# A nanobody against the helices of YciH

A leucine sits at the end of a helix in YciH, the stress response translation initiation inhibitor from a Thermoproteota archaeon. Its greasy side chain and its backbone offer a binder two kinds of contact. Here a nanobody was altered around this site in rounds, each compared with the best design so far, called the parent. All structures were computed, and every verdict on binding is a prediction from a score for the modelled interface, not a measurement.

The target sequence: MGGEFLNSGSEEDIFSIGEILESLDKEQRKIKIRSEKRKFGKDVTVIEGISEESAPEITKHLKSKLACGGTYKNGRIELQGAHKLAVKQILQSLGYPEENIILVD

The starting nanobody: EVQLVESGGGLVRAGGSLRLSCAASLRTSDVDLIFMGWFRQDPGKEREFVAAINTILGRTSYPDSVKGRFTISKDNARNAVYLQMNNLKPEDTAVYYCAVADGPNGVGIRFDYWGQGTQVTVSS

Predicted structure:
């Protein structure tokens, strides 16, 4: 009984993840990701456009996934190191559409 | 691989409340437990979406049938989600299933991991 029903994958049994994602994200913010050099030539990845409501948990998630230091301050998430492409990929996994994520030189 | 275990179901009178729990355990999987949800099904009927949460962003979604009565929440430290069900009605009677999707960027555009379900029965 249980396994076949739960794993059938029929259209009647499953909501598409895309429809769920659209209902979970009501704002279409543009996210900008840039690289910066700081004192002593250290690389920093800066992310702008994340809502203040979401930023603390996203910062924690990014630090964990990238095993790096970071903080959220003054409307920006700052991560130690050069992580521009990796951050884009992680934000996409959280449900941000690719067209809303802009890599800035 | 994700294993999901639901608990908290039972018999309750109309107007009552129940809180369902879904504990997720990761064995050797890379699943991030980002998109989790609750679904329900009566015998002989189609499966119905009940609630979903993005566990990182904290965003939630509900159909009109439960909006205002049910609340999904998360405990990321325990890899768990909960469904608080208030003002229960006989039509809420069903088996409730917890589910996890394997992220939006992979081939998994569906909730791919499911629990065994927990029975909720609401008597008039």
């Amino acid at each position: 009984m249980g396994g076949e029903f739960l794993n059938s994958g029929s259209e009647e049994d499953i909501f598409s993840i895309g429809e769920i994602l659209e209902s979970l994200d009501k704002e279409q913010r543009k996210i900008k990701i840039r690289s910066e050099k700081r004192k002593f030539g250290k690389d920093v990845t800066v992310i702008e456009g994340i809502s203040e409501e979401s930023a603390p948990e996203i910062t924690k998630h990014l630090k964990s996934k990238l095993a790096c230091g970071g903080t959220y301050k003054n409307g920006r998430i700052e991560l130690q190191g050069a992580h521009k492409l990796a951050v884009k990929q992680i934000l996409q996994s959280l449900g941000y559409p690719e067209e809303n994520i802009i890599l800035v030189d | 691989e994700v294993q999901l275990v639901e608990s908290g179901g039972g018999l309750v009178r109309a107007g009552g409340s129940l809180r369902l729990s879904c504990a997720a355990s990761l064995r050797t999987s890379d699943v991030d437990l980002i998109f989790m949800g609750w679904f329900r099904q009566d015998p002989g009927k189609e499966r119905e979406f009940v609630a979903a949460i993005n566990t990182i962003l904290g965003r939630t979604s509900y159909p009109d049938s439960v909006k205002g009565r049910f609340t999904i929440s998360k405990d990321n430290a325990r890899n768990a989600v909960y469904l608080q069900m208030n003002n229960l009605k006989p039509e809420d009677t069903a088996v409730y299933y917890c589910a996890v999707a394997d992220g939006p960027n992979g081939v998994g555009i569906r909730f791919d991991y499911w629990g065994q379900g927990t029975q909720v029965t609401v008597s008039s």

Numbering runs sequentially along each chain, without an antibody scheme. The leucine is the target's Leu94, initially met by the binder's Ile34, Asn54 and Ile56.

## CDR3 beside Ser93 and Ile17

The opening round, G103P, brought a predicted gain. The binder's Gly103 had no stable partner, whereas proline rested against the target's Ser93. Proline also restricts the backbone, which may have steadied CDR3. Elsewhere, the binder's Phe35 traded target Ile17 for Leu94. The replacement was kept.

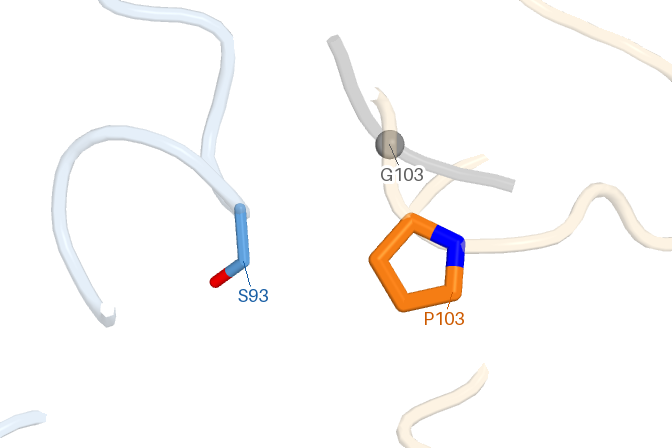
G103P beside Ser93, with the old side chain gray, the new one orange and target residues blue. Throughout, dashed lines are the polar contacts of just the one model drawn; the text goes by what most predictions agree on, which may be fewer bonds.

I109G was superior by the score and became the parent. The binder's Ile109 had leaned on target Ile17 and shared a backbone hydrogen bond with Phe15. Glycine bonded to Ile17's backbone instead, and the nanobody repositioned, bringing its Phe35 and Ala101 against that residue's side chain. Removing bulk probably made room for this arrangement.

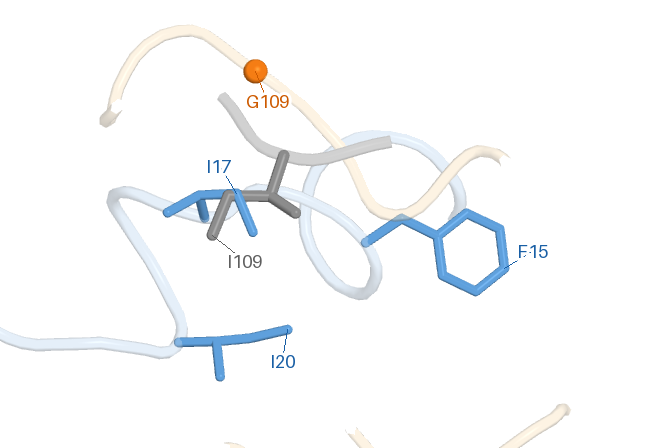
I109G with target Phe15, Ile17 and Ile20.

## CDR1 and CDR2 around Leu94

F35M/N54L produced a large predicted loss. In the parent, Phe35 covered the target's Ile17 and Leu21, while Asn54 hydrogen-bonded to the backbone of Leu94. The variant could not be placed reliably. Methionine lacks the flat ring and leucine's side chain cannot hydrogen-bond, so either could have been responsible.

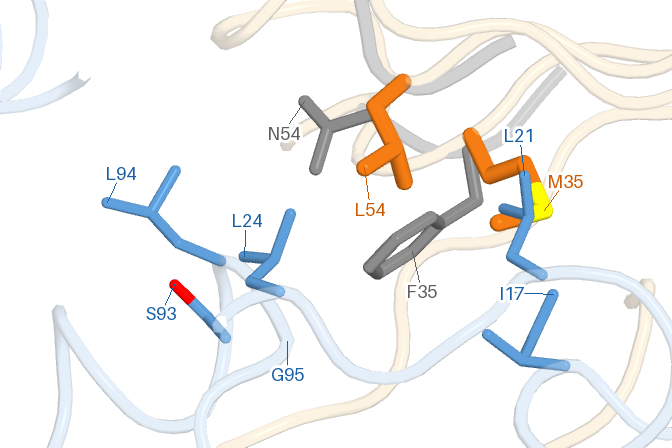
F35M/N54L overlaid on the earlier pose, with target Ile17, Leu21, Leu24 and Leu94.

D32Y was far inferior by the score. The binder's Asp32 had formed a salt bridge with target Lys65, and tyrosine found no lasting contact. Losing the charge pair was the likely cost.

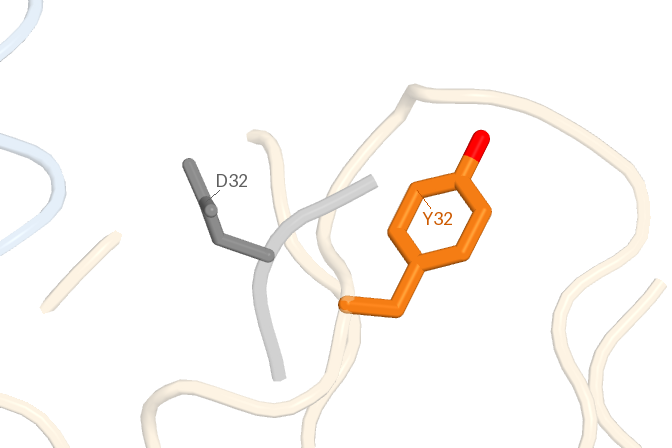
D32Y, with the old binder overlaid on the new pose and no target residue close enough to draw.

With I56Q came a large predicted loss. Ile56 in CDR2 had nestled against the target's His61 and Leu94, but the glutamine variant yielded no dependable model of the complex. A polar amide was probably a poor substitute for branched hydrocarbon there.

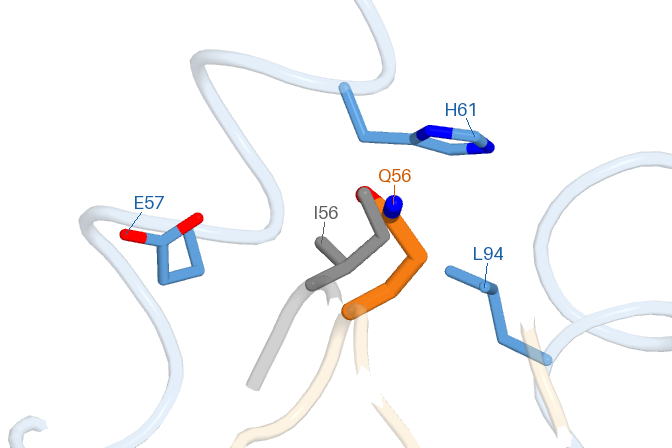
I56Q with target Glu57, His61 and Leu94.

## The CDR3 tip and the Leu94 patch

G106L was inferior by the score. The binder's Gly106 had grazed target Ile17, Gln92 and Ser93, while leucine held no consistent contact. Neighboring Val107 also lost its backbone hydrogen bond to target Gly18 and its contact with Gly95, suggesting that the larger residue disturbed the loop.

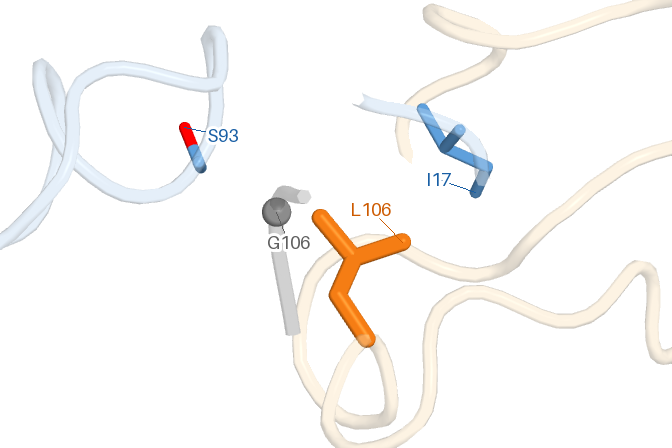
G106L near target Ile17 and Ser93, with the old binder overlaid on the new pose.

The next round, N54H/G106L, delivered a predicted gain. His54 preserved asparagine's hydrogen bond to the target's Leu94 backbone and added ring contacts with Ile20 and Leu94. Leu106 only brushed Gln92. The binder settled differently, its Ile56 reaching target Glu57 and its Leu57 reaching Ser54. Since G106L alone had hurt the same parent, histidine was the likely source of the gain, though it was never tested alone. Both replacements were carried forward.

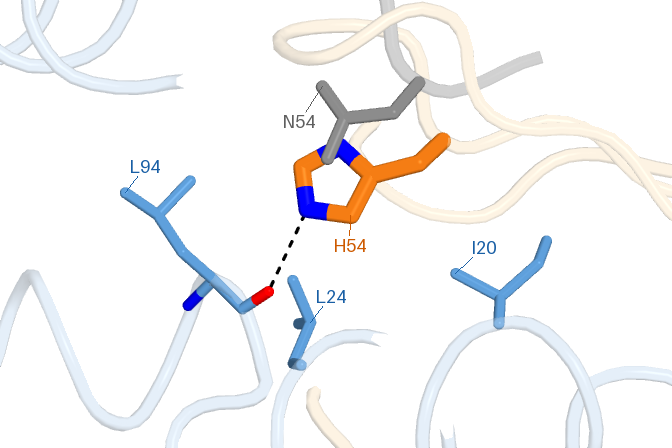
N54H with target Ile20, Leu24 and Leu94.

I34L scored as far inferior to this new parent. Both isomers touched target Leu94, but with leucine the binder's Phe35 lost Leu94, and its CDR2 lost the new contacts with Glu57 and Ser54. The position of the branch may have mattered for seating the surrounding residues.

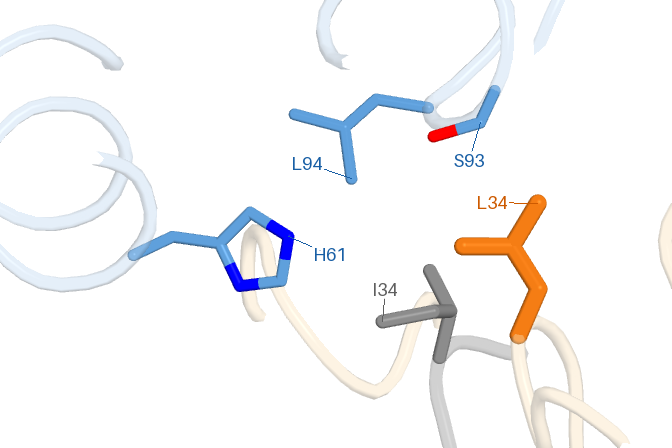
I34L with target His61, Ser93 and Leu94.

D30N left the score essentially unchanged, and the parent stayed. Neither residue at this CDR1 position engaged the target consistently, so the charge appeared dispensable, in contrast to the result at nearby Asp32.

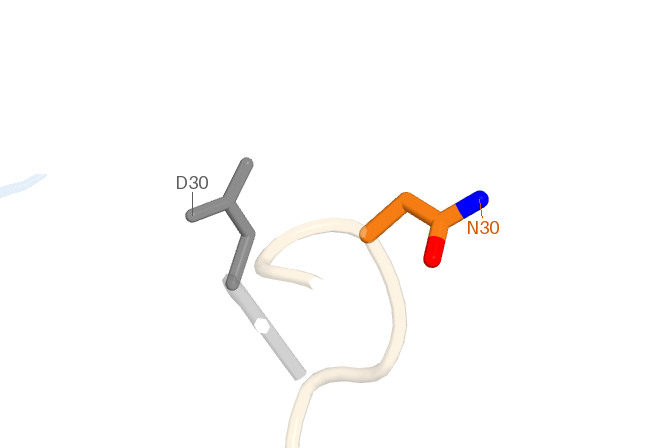
D30N, with the old binder overlaid on the new pose and no target residue within drawing range.

For F35M/I56P, the predicted loss was large. The binder's Phe35 had spanned target Ile17, Leu21, Leu94 and Gly95, whereas methionine reached Ile17 and Ile20. Pro56 retained isoleucine's contacts with His61 and Leu94 but missed Glu57. CDR3 also let go of target Leu21 and Gln92. With both positions changed, the damage could not be assigned to either.

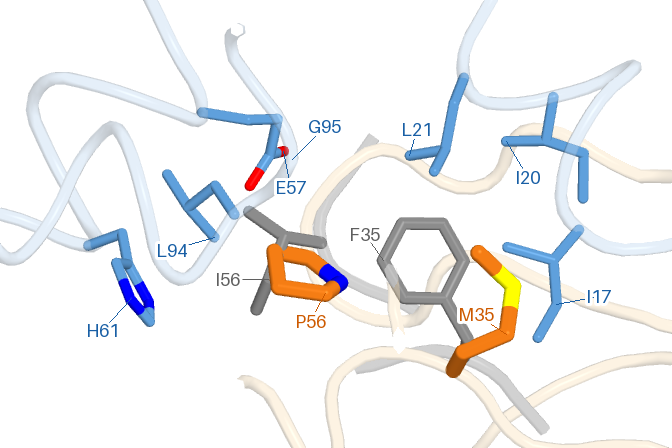
F35M/I56P with target Ile17, Ile20, Leu21, Glu57, His61 and Leu94.

H54W proved far inferior by the score. Histidine had fitted against the target's Ile20 and Leu94 while bonding to the latter's backbone; with tryptophan, no trustworthy placement emerged. Tryptophan can also donate a hydrogen bond, but its double ring was probably too big for the space.

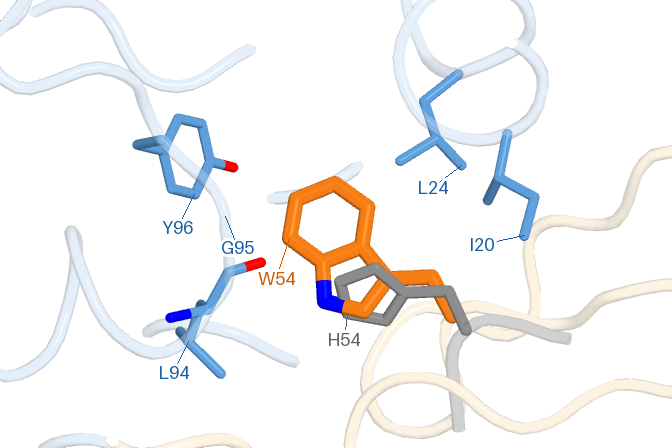
H54W with target Ile20, Leu24, Leu94 and Tyr96.

I56N likewise gave a large predicted loss. Isoleucine had lain against target Glu57, His61 and Leu94, and the asparagine variant's binding position was left uncertain. Amides of two lengths had now fared badly, pointing to a need for nonpolar bulk.

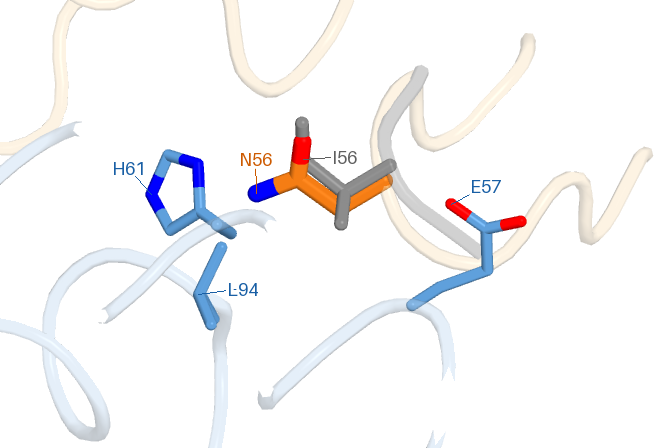
I56N overlaid on the earlier pose, with target Glu57, His61 and Leu94.

## Edges of the site near Ile20 and Gln92

S61M was about level by the score and was not kept. The binder's Ser61 had hydrogen-bonded to target Glu19 and touched Ile20. Methionine gave up the bond but lay along Ser16, Glu19 and Ile20, perhaps an even trade.

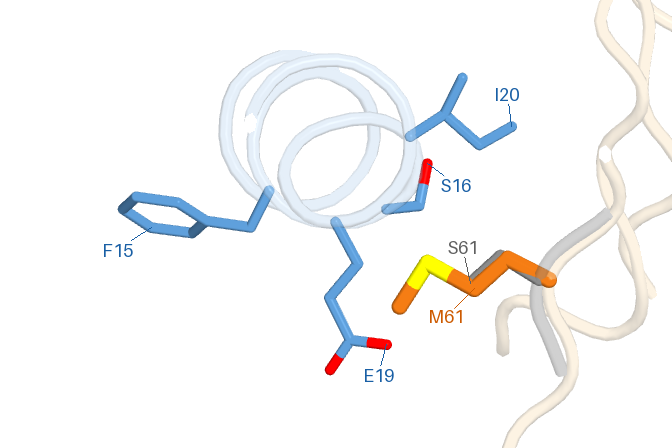
S61M with target Ser16, Glu19 and Ile20.

L106V made no appreciable predicted difference, so leucine remained. Valine exchanged a glancing contact with target Gln92 for equally faint ones with Ile17 and Leu21. Neither side chain seemed to contribute much.

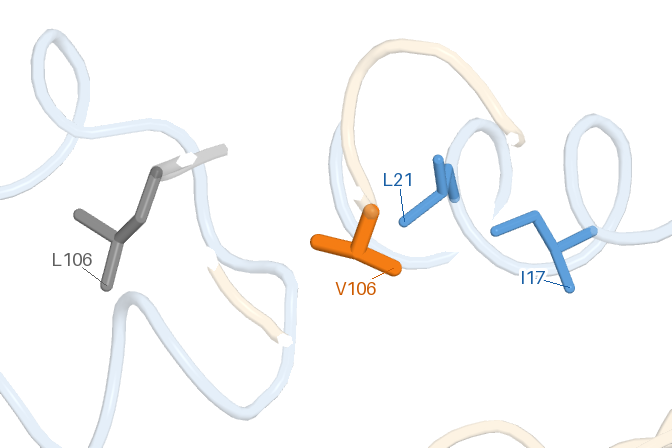
L106V near target Ile17 and Leu21, with the old binder overlaid on the new pose.

S61R resulted in a predicted loss. Arginine touched target Glu19 and Ile20, but formed no salt bridge to replace serine's hydrogen bond. The binder moved, and its Pro104 and Asn105 parted from target Leu21 and Gln92. Since methionine was tolerated, length alone seemed an unlikely cause; the bulky charged tip may have fitted poorly.

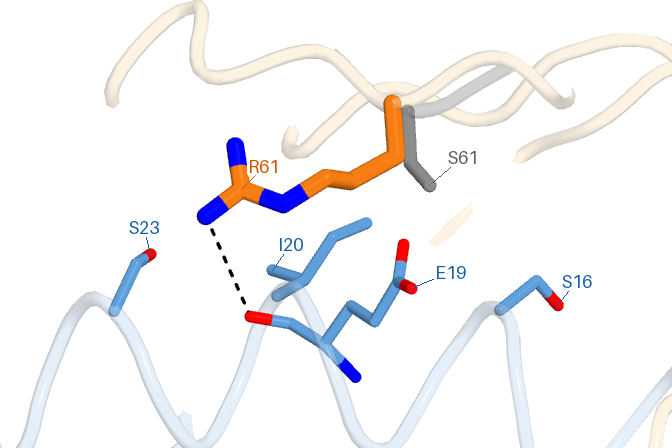
S61R with target Ser16, Glu19, Ile20 and Ser23.

T60V roughly tied with the parent, which was retained. Threonine and the similarly shaped valine both just skimmed target Ile20, suggesting that the hydroxyl mattered little.

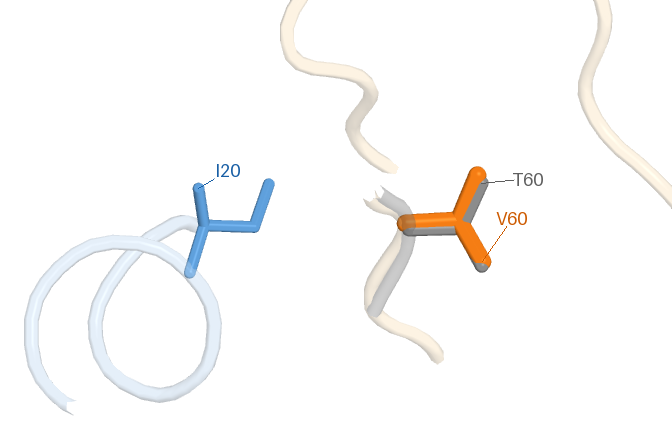
T60V beside target Ile20.

## The whole interface

The best design carried N54H/G103P/G106L/I109G. It was far superior to the start by the score, although its modelled interface was only moderately confident.

Its sequence: EVQLVESGGGLVRAGGSLRLSCAASLRTSDVDLIFMGWFRQDPGKEREFVAAIHTILGRTSYPDSVKGRFTISKDNARNAVYLQMNNLKPEDTAVYYCAVADPPNLVGGRFDYWGQGTQVTVSS

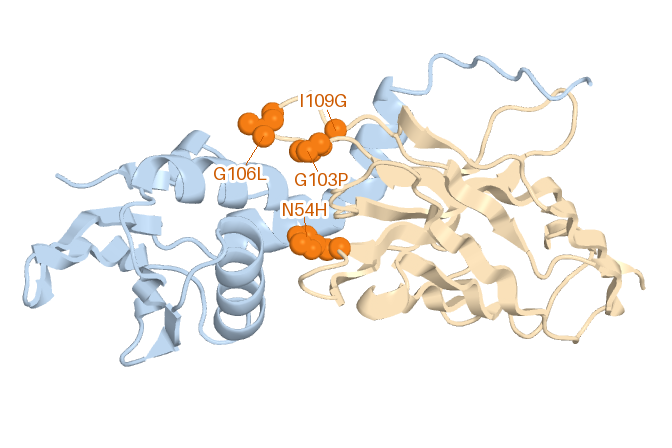
The final complex, with the target pale blue, the binder pale orange and side chains differing from the start as orange spheres.

The predictions favored a close fit around the target's Leu94 and its Ile17, Ile20 and Leu21. On the binder, that meant isoleucines at 34 and 56, and a compact ring at 54 able to hydrogen-bond to the Leu94 backbone. Phe35 spanned the patch, though its role was never isolated. CDR3 did better with proline at 103 against Ser93 and glycine at 109 beside Ile17. At the rim, the models favored aspartate at 32 opposite Lys65, while the untested Arg47 and Arg59 paired with target Asp13 and Glu27.

Binder positions 30 and 60 tolerated conservative replacements, 61 accepted methionine, and valine matched leucine at 106. The predictions argued against amides at 56, tryptophan at 54, leucine at 34, tyrosine at 32, arginine at 61, and replacing Gly106 with leucine on its own.